# Substitutions in a minibinder against a LamB/YcsF family protein

The starting design was an 88-residue minibinder modelled against a LamB/YcsF family protein from Pseudomonadota.

Target sequence: MACEDIELATTLAKAINEISKDLIYLVPTGSKMEESAKKLNMKIACEIFADRNYEDDGNLVSRKKPNALITDPEEAKKHVLNMVKNQALNCYSGKQIPCEIDSVCIHGDNESSLATAKSIKDNLLENELILKPLSKMSKFL

Starting binder: MSKEIFISIFVKGDKLSIKVNSVSGSFDKTIDSIEEFKEALREALKDPNVTVIVRAVIEDDKLDPDIIATLDKLEKDYGIHIVIIELN

In silico complex, binder last:
Amino acid sequence: MACEDIELATTLAKAINEISKDLIYLVPTGSKMEESAKKLNMKIACEIFADRNYEDDGNLVSRKKPNALITDPEEAKKHVLNMVKNQALNCYSGKQIPCEIDSVCIHGDNESSLATAKSIKDNLLENELILKPLSKMSKFL
Amino acid sequence: MSKEIFISIFVKGDKLSIKVNSVSGSFDKTIDSIEEFKEALREALKDPNVTVIVRAVIEDDKLDPDIIATLDKLEKDYGIHIVIIELN
Repeated sequence: MACEDIELATTLAKAINEISKDLIYLVPTGSKMEESAKKLNMKIACEIFADRNYEDDGNLVSRKKPNALITDPEEAKKHVLNMVKNQALNCYSGKQIPCEIDSVCIHGDNESSLATAKSIKDNLLENELILKPLSKMSKFL
Repeated sequence: MSKEIFISIFVKGDKLSIKVNSVSGSFDKTIDSIEEFKEALREALKDPNVTVIVRAVIEDDKLDPDIIATLDKLEKDYGIHIVIIELN
């Protein structure tokens, strides 16, 4: 899917870039969307997913596999902190892939997700990370 | 204070939808073409005090919608929907 979708990722990136150079394109770290956006020199923010494991190629583990999701909030919290501090994907095998991480996707439209998001936020702050709106990140100023 | 609007396009085969999230609320709708997505971007960009943040999600038949975070509750309570990381 990801390799087959490089043409689609490029088409979407071009369509977005045609509208404005000033918008921020939020792309999954290690994805074909990141690759295509970088080729177009777009303004990007690189995103990881708090509740998902990664394969050694940087893709998310398929939802069909039993190890796709991190359901324990404490494990998700540690997963996020480790990747953010190390600027690397932590793959399920233990491999680390150096990468840019600007943003963490936290699913948050219910009470449980909101509590998890707050826990992750508080843990990042306790570990000397600065949280800002994307528009205020130094890389975009 | 600068405002942020998140506009996500979801692509699943021939089906397209968009979701728009801001501090004032969110909505989503099915669209017929990429041109409607572009129009949503143009409309958001009319306000010079708004930063437009765009996300594209390429779905297969079983892509879980929880990949997309909602801004309205998180930003209201904690000041962030997207966690932005900067090291000192």

The binder's fourth strand paired with a target strand through backbone hydrogen bonds from Val52 and Val54 to target Ile24 and Leu26. Its first helix lay against target Ala15, Ile16 and Ile19, its first strand reached target Pro133 to Ser135, and its last strand met target Ile130 and Lys132. All structures and effects on binding described here came from computation, not experiment.

## R42F, I84T and E86N

With R42F, I84T and E86N, predicted affinity was far lower than for the starting design, the initial reference. Binder Phe42 rested on target Ile19 as arginine had, and position 84 stayed peripheral. Binder Asn86 lost the glutamate's salt bridge to target Lys132 and hydrogen bonds to Ile130 and Ser138, and the binder shifted. Losing this polar anchor was a plausible cause, though it was not tested alone.

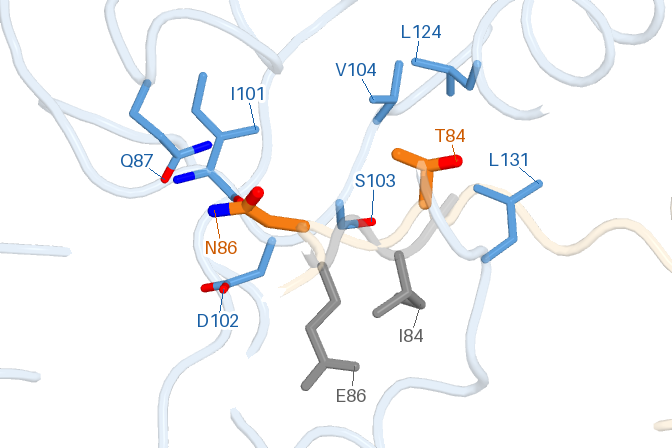
I84T and E86N near target Asp102, Ser103 and Leu131, with old side chains gray, new ones orange and target residues blue. These views use one predicted model apiece and draw its polar contacts as dashes; a bond that most other predictions lack is treated as absent in the text.

## E4A, V54L and I84Q

The calculation strongly disfavored E4A, V54L and I84Q, and could not place the binder reliably. Alanine could not reproduce the side-chain hydrogen bonds from binder Glu4 to target Leu134 and Ser135. The larger leucine may also have crowded the site of binder Val54 among target Ile16, Leu23 and Tyr25.

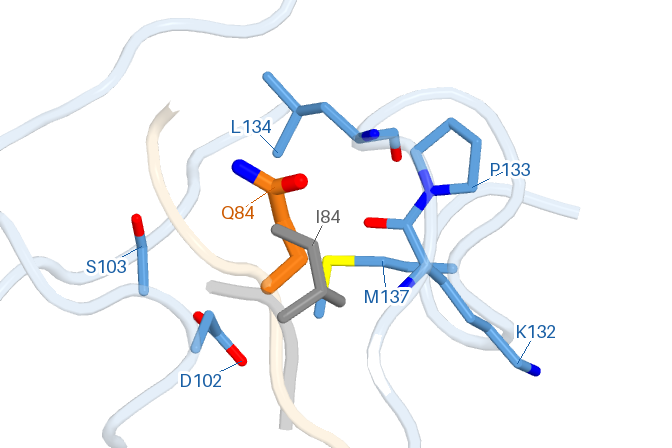
I84Q with target Asp102, Lys132 and Met137.

## F6R, I34M and K62Y

F6R, I34M and K62Y left predicted affinity about the same. Binder Arg6 gave up the phenylalanine's contact with target Leu134, while binder Met34 settled against target Leu12. Binder Tyr62 only grazed the surface. Hydrophobic gains and losses may have balanced.

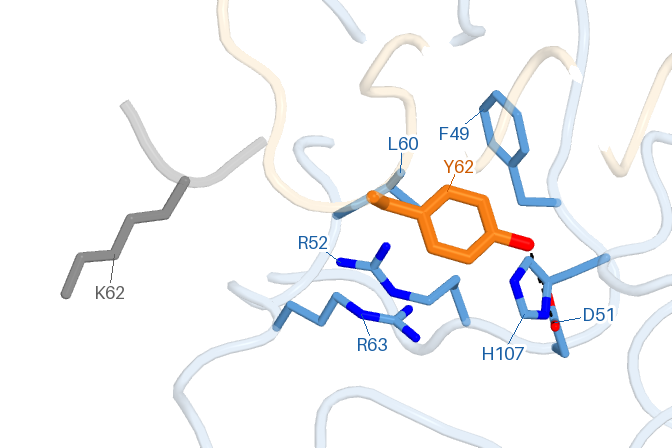
K62Y with target Arg52, Leu60 and Arg63, the old binder overlaid on the new pose.

## D60E, L74T and E86R

The variant carrying D60E, L74T and E86R was predicted to bind about as well as the reference. The binder moved, with position 60 leaving target Met1, position 74 leaving target Leu114 and Ala117, and position 86 losing its polar bonds. These losses did not explain the unchanged result, but suggested that binder Glu86 was not indispensable.

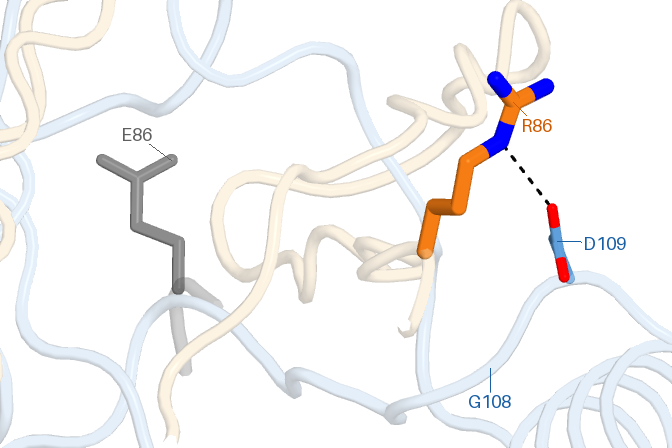
E86R with target Gly108 and Asp109, the old binder overlaid on the new pose.

## I34E, K38L and I85V

Predicted affinity fell sharply with I34E, K38L and I85V, and no dependable pose emerged. Binder Lys38 had covered target Ala15 and Ile19 while forming a salt bridge with Glu18, which leucine could not do. Binder Glu34 may also have brought an unwelcome charge toward target Leu12.

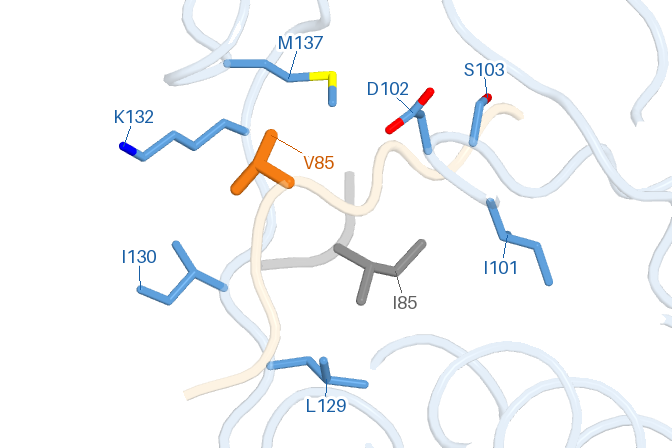
I85V with target Asp102, Ile130 and Met137.

## A56P, L74Y and V83P

A56P, L74Y and V83P made little difference to the calculation. Binder Pro56 fitted against target Tyr25, Val27 and Met33, making more contact than alanine had. Binder Tyr74 lost the leucine's packing, perhaps offsetting that gain, and Pro83 remained marginal. The salt bridge from binder Lys38 to target Glu18 also disappeared, so it seemed dispensable here.

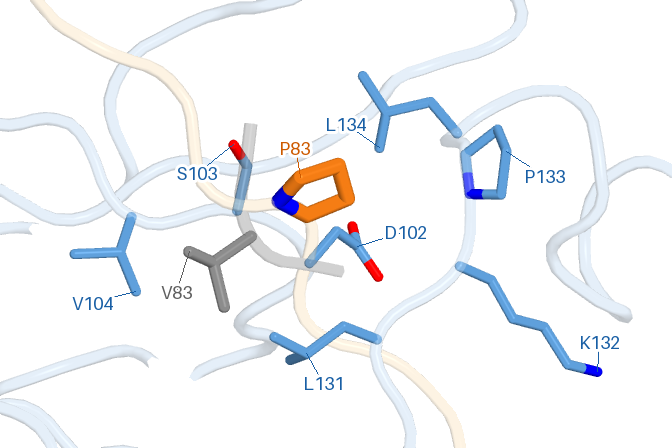
V83P with target Ser103, Leu131 and Lys132.

## E4K, I53V and I58E

With E4K, I53V and I58E, the binder was predicted to bind far worse. Its Lys4 lost the hydrogen bonds to target Leu134 and Ser135, and its smaller Val53 only brushed target Leu26. Binder Glu58 left the patch of target Leu8, Leu12 and Met33, a hydrophobic surface ill suited to a carboxylate. The pose changed, and any of these losses could have contributed.

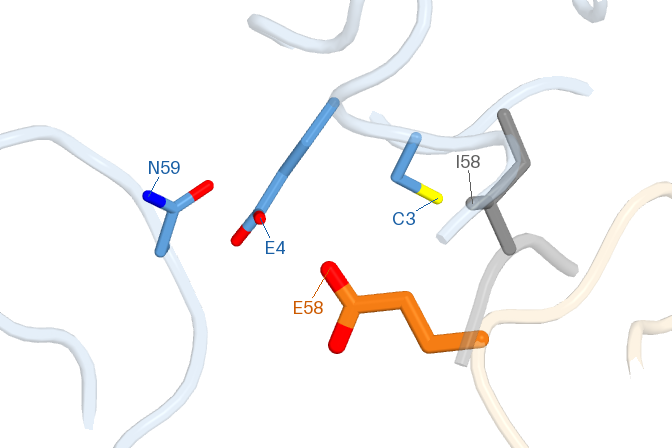
I58E with target Cys3, Glu4 and Asn59, the old binder overlaid on the new pose.

## I53T, T70I and I85V

I53T, T70I and I85V were heavily disfavored by the calculation. Binder Thr53 still met target Ile24 and Leu134 but lost Leu26, while binder Ile70 added target His107 and binder Val85 made no lasting contact. Binder Glu4 also lost its packing. A smaller, more polar residue at 53 probably suited its nonpolar neighbors poorly, although its effect was not isolated.

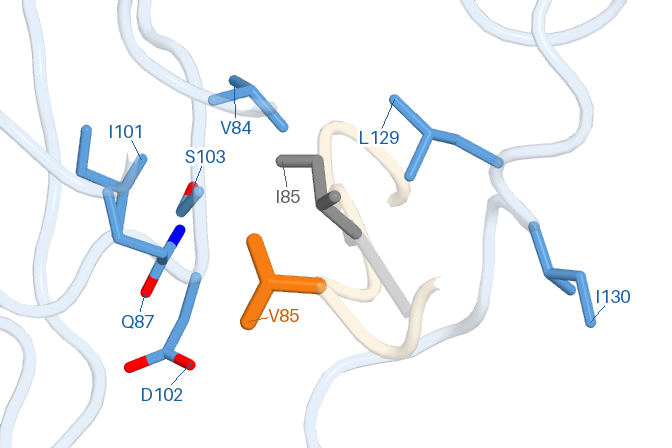
I85V with target Val84, Leu129 and Ile130.

## I58E, K73L and I84V

Predicted affinity was lower for I58E, K73L and I84V. Binder Glu58 again abandoned the hydrophobic patch, this time hydrogen bonding to the backbone of target Met1 and Ala2. Binder Leu73 met target Asp109, and binder Val84 gained a backbone bond to target Asp102. These additions apparently could not repay the lost hydrophobic packing.

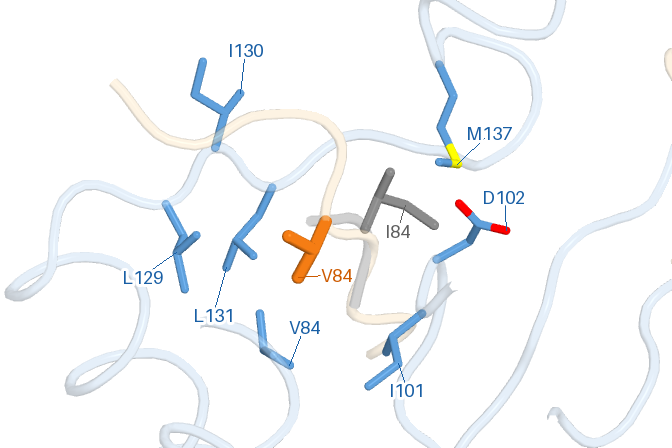
I84V with target Val84, Asp102 and Ile130.

## L45G, V54E and R55Q

L45G, V54E and R55Q gave a much lower predicted affinity and an uncertain placement. Glycine removed the side chain that had touched target Ser20 and may have loosened the binder's helix. Glutamate introduced charge where binder Val54 had faced hydrophobic residues, and glutamine could not preserve the salt bridge from binder Arg55 to target Glu47.

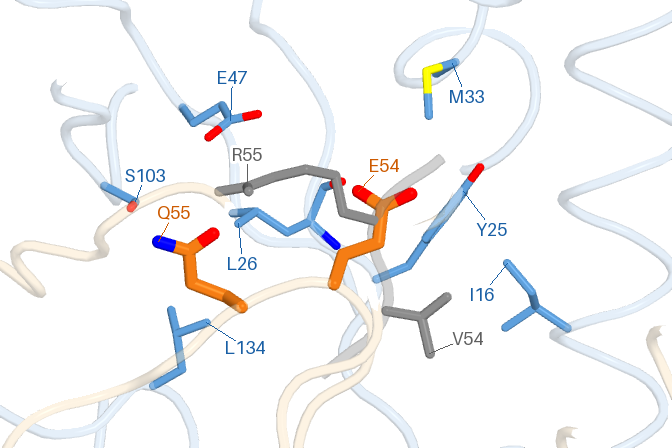
V54E and R55Q with target Ile16, Tyr25, Leu26 and Glu47.

## D61E, K62E and L71P

The variant with D61E, K62E and L71P was predicted to bind better and became the reference. Both glutamates lay near target Arg63 and Lys64, so reversing the charge at binder position 62 may have replaced repulsion with attraction. Binder Pro71, which may have stiffened its loop, approached target Lys132 and Pro133 as the pose changed. All these contacts were light and did not settle the cause.

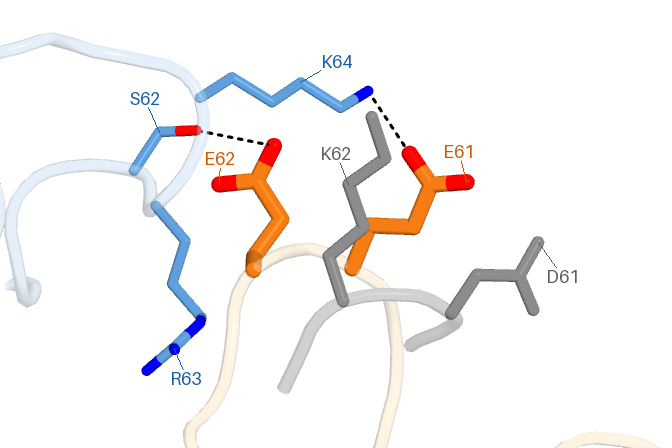
K62E and D61E with target Ser62, Arg63 and Lys64, the old binder overlaid on the new pose.

## L41F, E62A and L87K

Against the new reference, L41F, E62A and L87K were strongly disfavored by the calculation. Binder Leu41 had nestled against target Ile16 and Ile19. Phenylalanine held neither and the helix contacts rearranged, suggesting that the ring was too bulky. Binder Ala62 lost the light contact with the target's basic loop, while binder Lys87 only skimmed target Glu128 and Leu129.

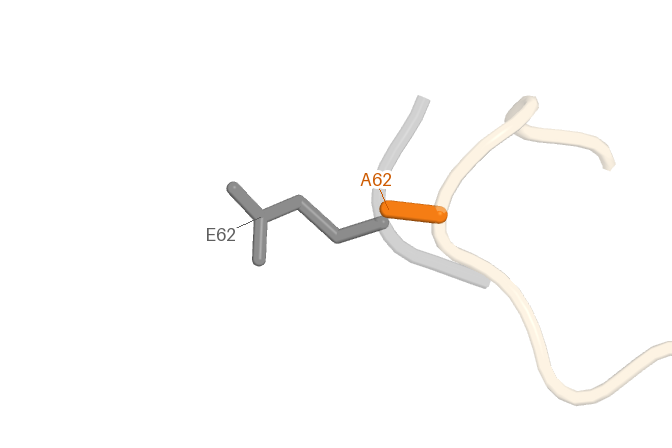
E62A, with the old binder overlaid on the new pose and no target residue near enough to draw.

## L63V, E75Y and K76E

Predicted binding was essentially unchanged by L63V, E75Y and K76E. The binder shifted and its Tyr75 gained contact with target Pro133. Binder Val63 stayed at the fringe of target Arg63, and position 76 remained unengaged. The added aromatic contact brought no evident net benefit.

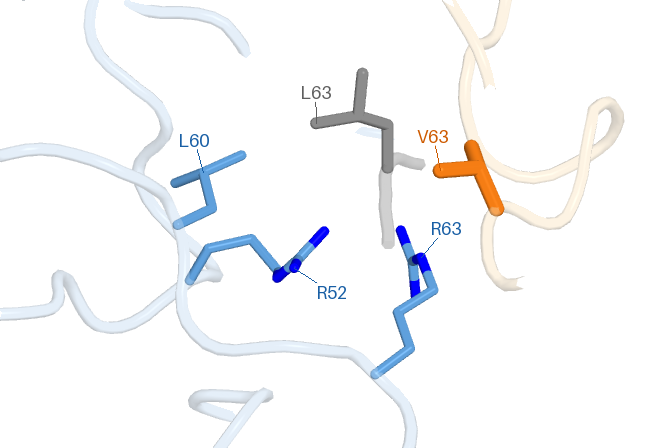
L63V with target Arg52, Leu60 and Arg63.

## I67M, K76I and L87Y

The calculation was similarly indifferent to I67M, K76I and L87Y. None of the replaced residues had held a steady contact. In an altered pose, binder Met67 reached target Arg63 and binder Tyr87 reached target Glu128, while binder Ile76 stayed free. Leaning on flexible, charged side chains may have offered little.

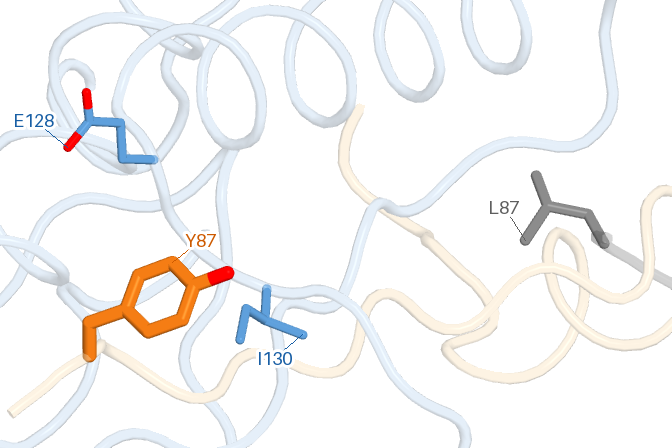
L87Y with target Glu128 and Ile130, the old binder overlaid on the new pose.

## D72E, K73V and L87G

With D72E, K73V and L87G, predicted affinity stayed near that of the reference. The binder moved and its Val73 picked up target Asp109. Binder positions 72 and 87 had no stable contact before or after, which probably explained their tolerance.

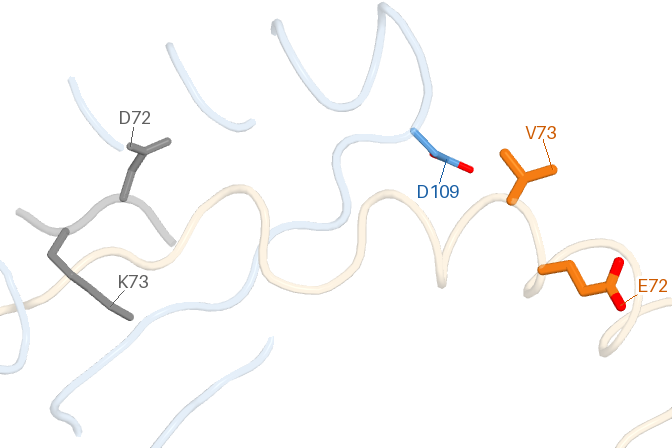
K73V and D72E with target Asp109, the old binder overlaid on the new pose.

## I84G, L87K and N88Q

Predicted affinity was higher with I84G, L87K and N88Q, and this variant became the reference. None of these positions had been steadily engaged in the previous reference. As the binder repositioned, its Gly84 and Gln88 made backbone hydrogen bonds with target Lys132 and Glu128, respectively, and its Lys87 lay loosely near Glu128.

Removing the branched side chain at 84 may have let the backbones approach, though no variant tested this alone. Elsewhere, binder Asp60 gained a salt bridge to target Arg63 and the backbone of binder Pro71 bonded to target Lys121, while binder Arg55 lost its bridge to target Glu47.

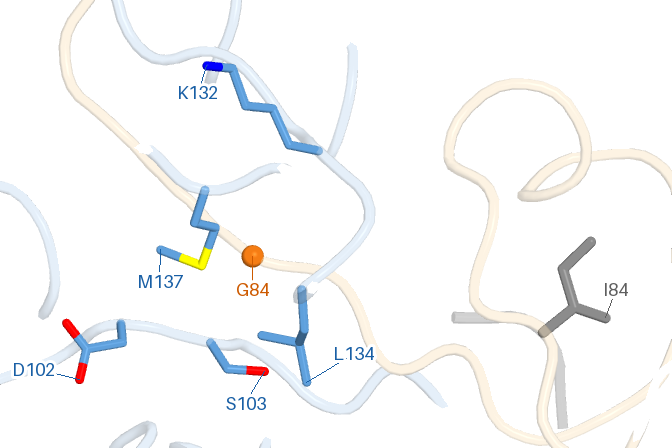
I84G with target Asp102, Lys132 and Leu134, the old binder overlaid on the new pose.

## E61Y, H81S and K87I

After E61Y, H81S and K87I, the design was predicted to bind worse. Binder His81 had both packed against target Ile106 and paired with its backbone, whereas serine did neither. Binder Tyr61 drifted from target Arg63 and Lys64, and binder Asp60 lost its salt bridge in the changed pose. New packing by binder Ile87 on target Lys85, Gln87 and Leu129 apparently did not compensate.

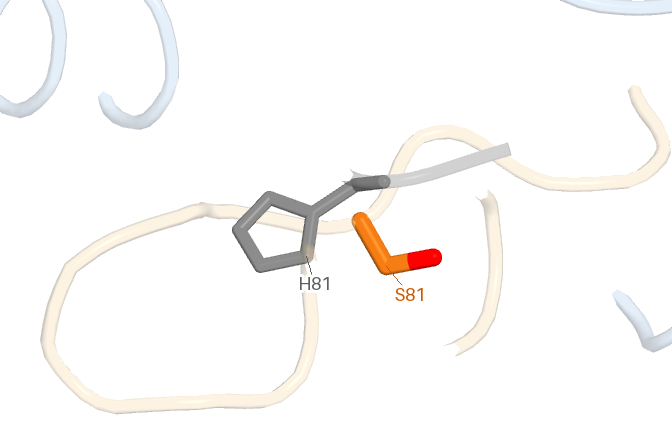
H81S, with the old binder overlaid on the new pose and no target residue near enough to draw.

## V52Y, E62Q and V83S

V52Y, E62Q and V83S lowered predicted affinity greatly. Binder Tyr52 kept the backbone bond to target Ile24 but lost the valine's packing on Leu23, and binder Gln62 let go of target Arg63. Binder Ser83 contacted target Ser103 and Leu134 but gave up pairing with Val104 and packing on Leu131. Disturbing both paired strands at once may explain the size of the drop.

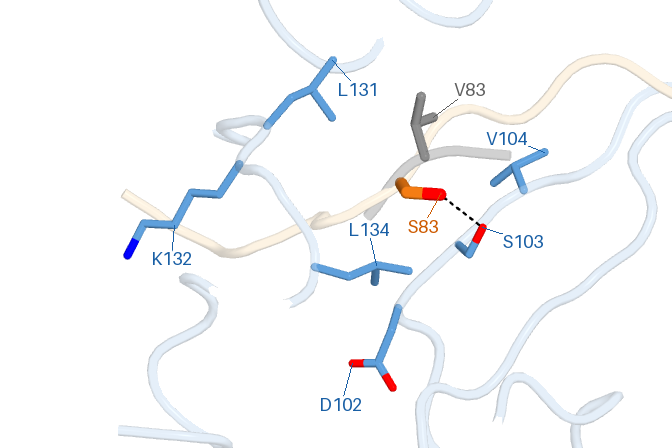
V83S with target Ser103, Val104, Leu131 and Leu134.

## The resulting design

The best design carried D61E, K62E, L71P, I84G, L87K and N88Q. It was predicted to bind far better than the start, and its interface was modelled with confidence.

Final binder: MSKEIFISIFVKGDKLSIKVNSVSGSFDKTIDSIEEFKEALREALKDPNVTVIVRAVIEDEELDPDIIATPDKLEKDYGIHIVGIEKQ

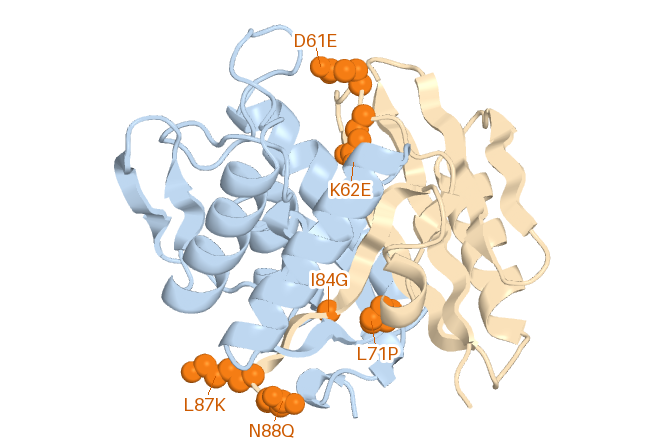
The final complex, with the target pale blue, the binder pale orange and side chains that differ from the start as orange spheres.

## What this target wants from a binder

The predictions favored backbone pairing along two binder strands, supported by hydrophobic side chains. On the fourth strand, branched Val52, Ile53 and Val54 covered target Leu23 to Leu26, and binder Ile58 covered target Leu8, Leu12 and Met33. On the last strand, Gly79, His81, Val83 and Ile85 paired with target Gly108, Ile106, Val104 and Asp102. Binder Gly84, Glu86 and Gln88 bonded to the backbone of target Lys132, Ile130 and Glu128.

Around these strands, the favored designs kept nonpolar binder Phe37 and Leu41 against the target helix bearing Ile16, and binder Glu4 as a hydrogen bond acceptor for target Leu134 and Ser135. They also placed acidic binder residues 60 to 62 near target Arg63, and proline at binder position 71.

The calculation disfavored variants with charge at binder positions 54 or 58, smaller side chains at 53, aromatic rings at 41 or 52, serine at 81 or 83, or no glutamate at 4. Extra peripheral packing generally brought little predicted gain. Because substitutions came in groups, each single-position preference remained an inference.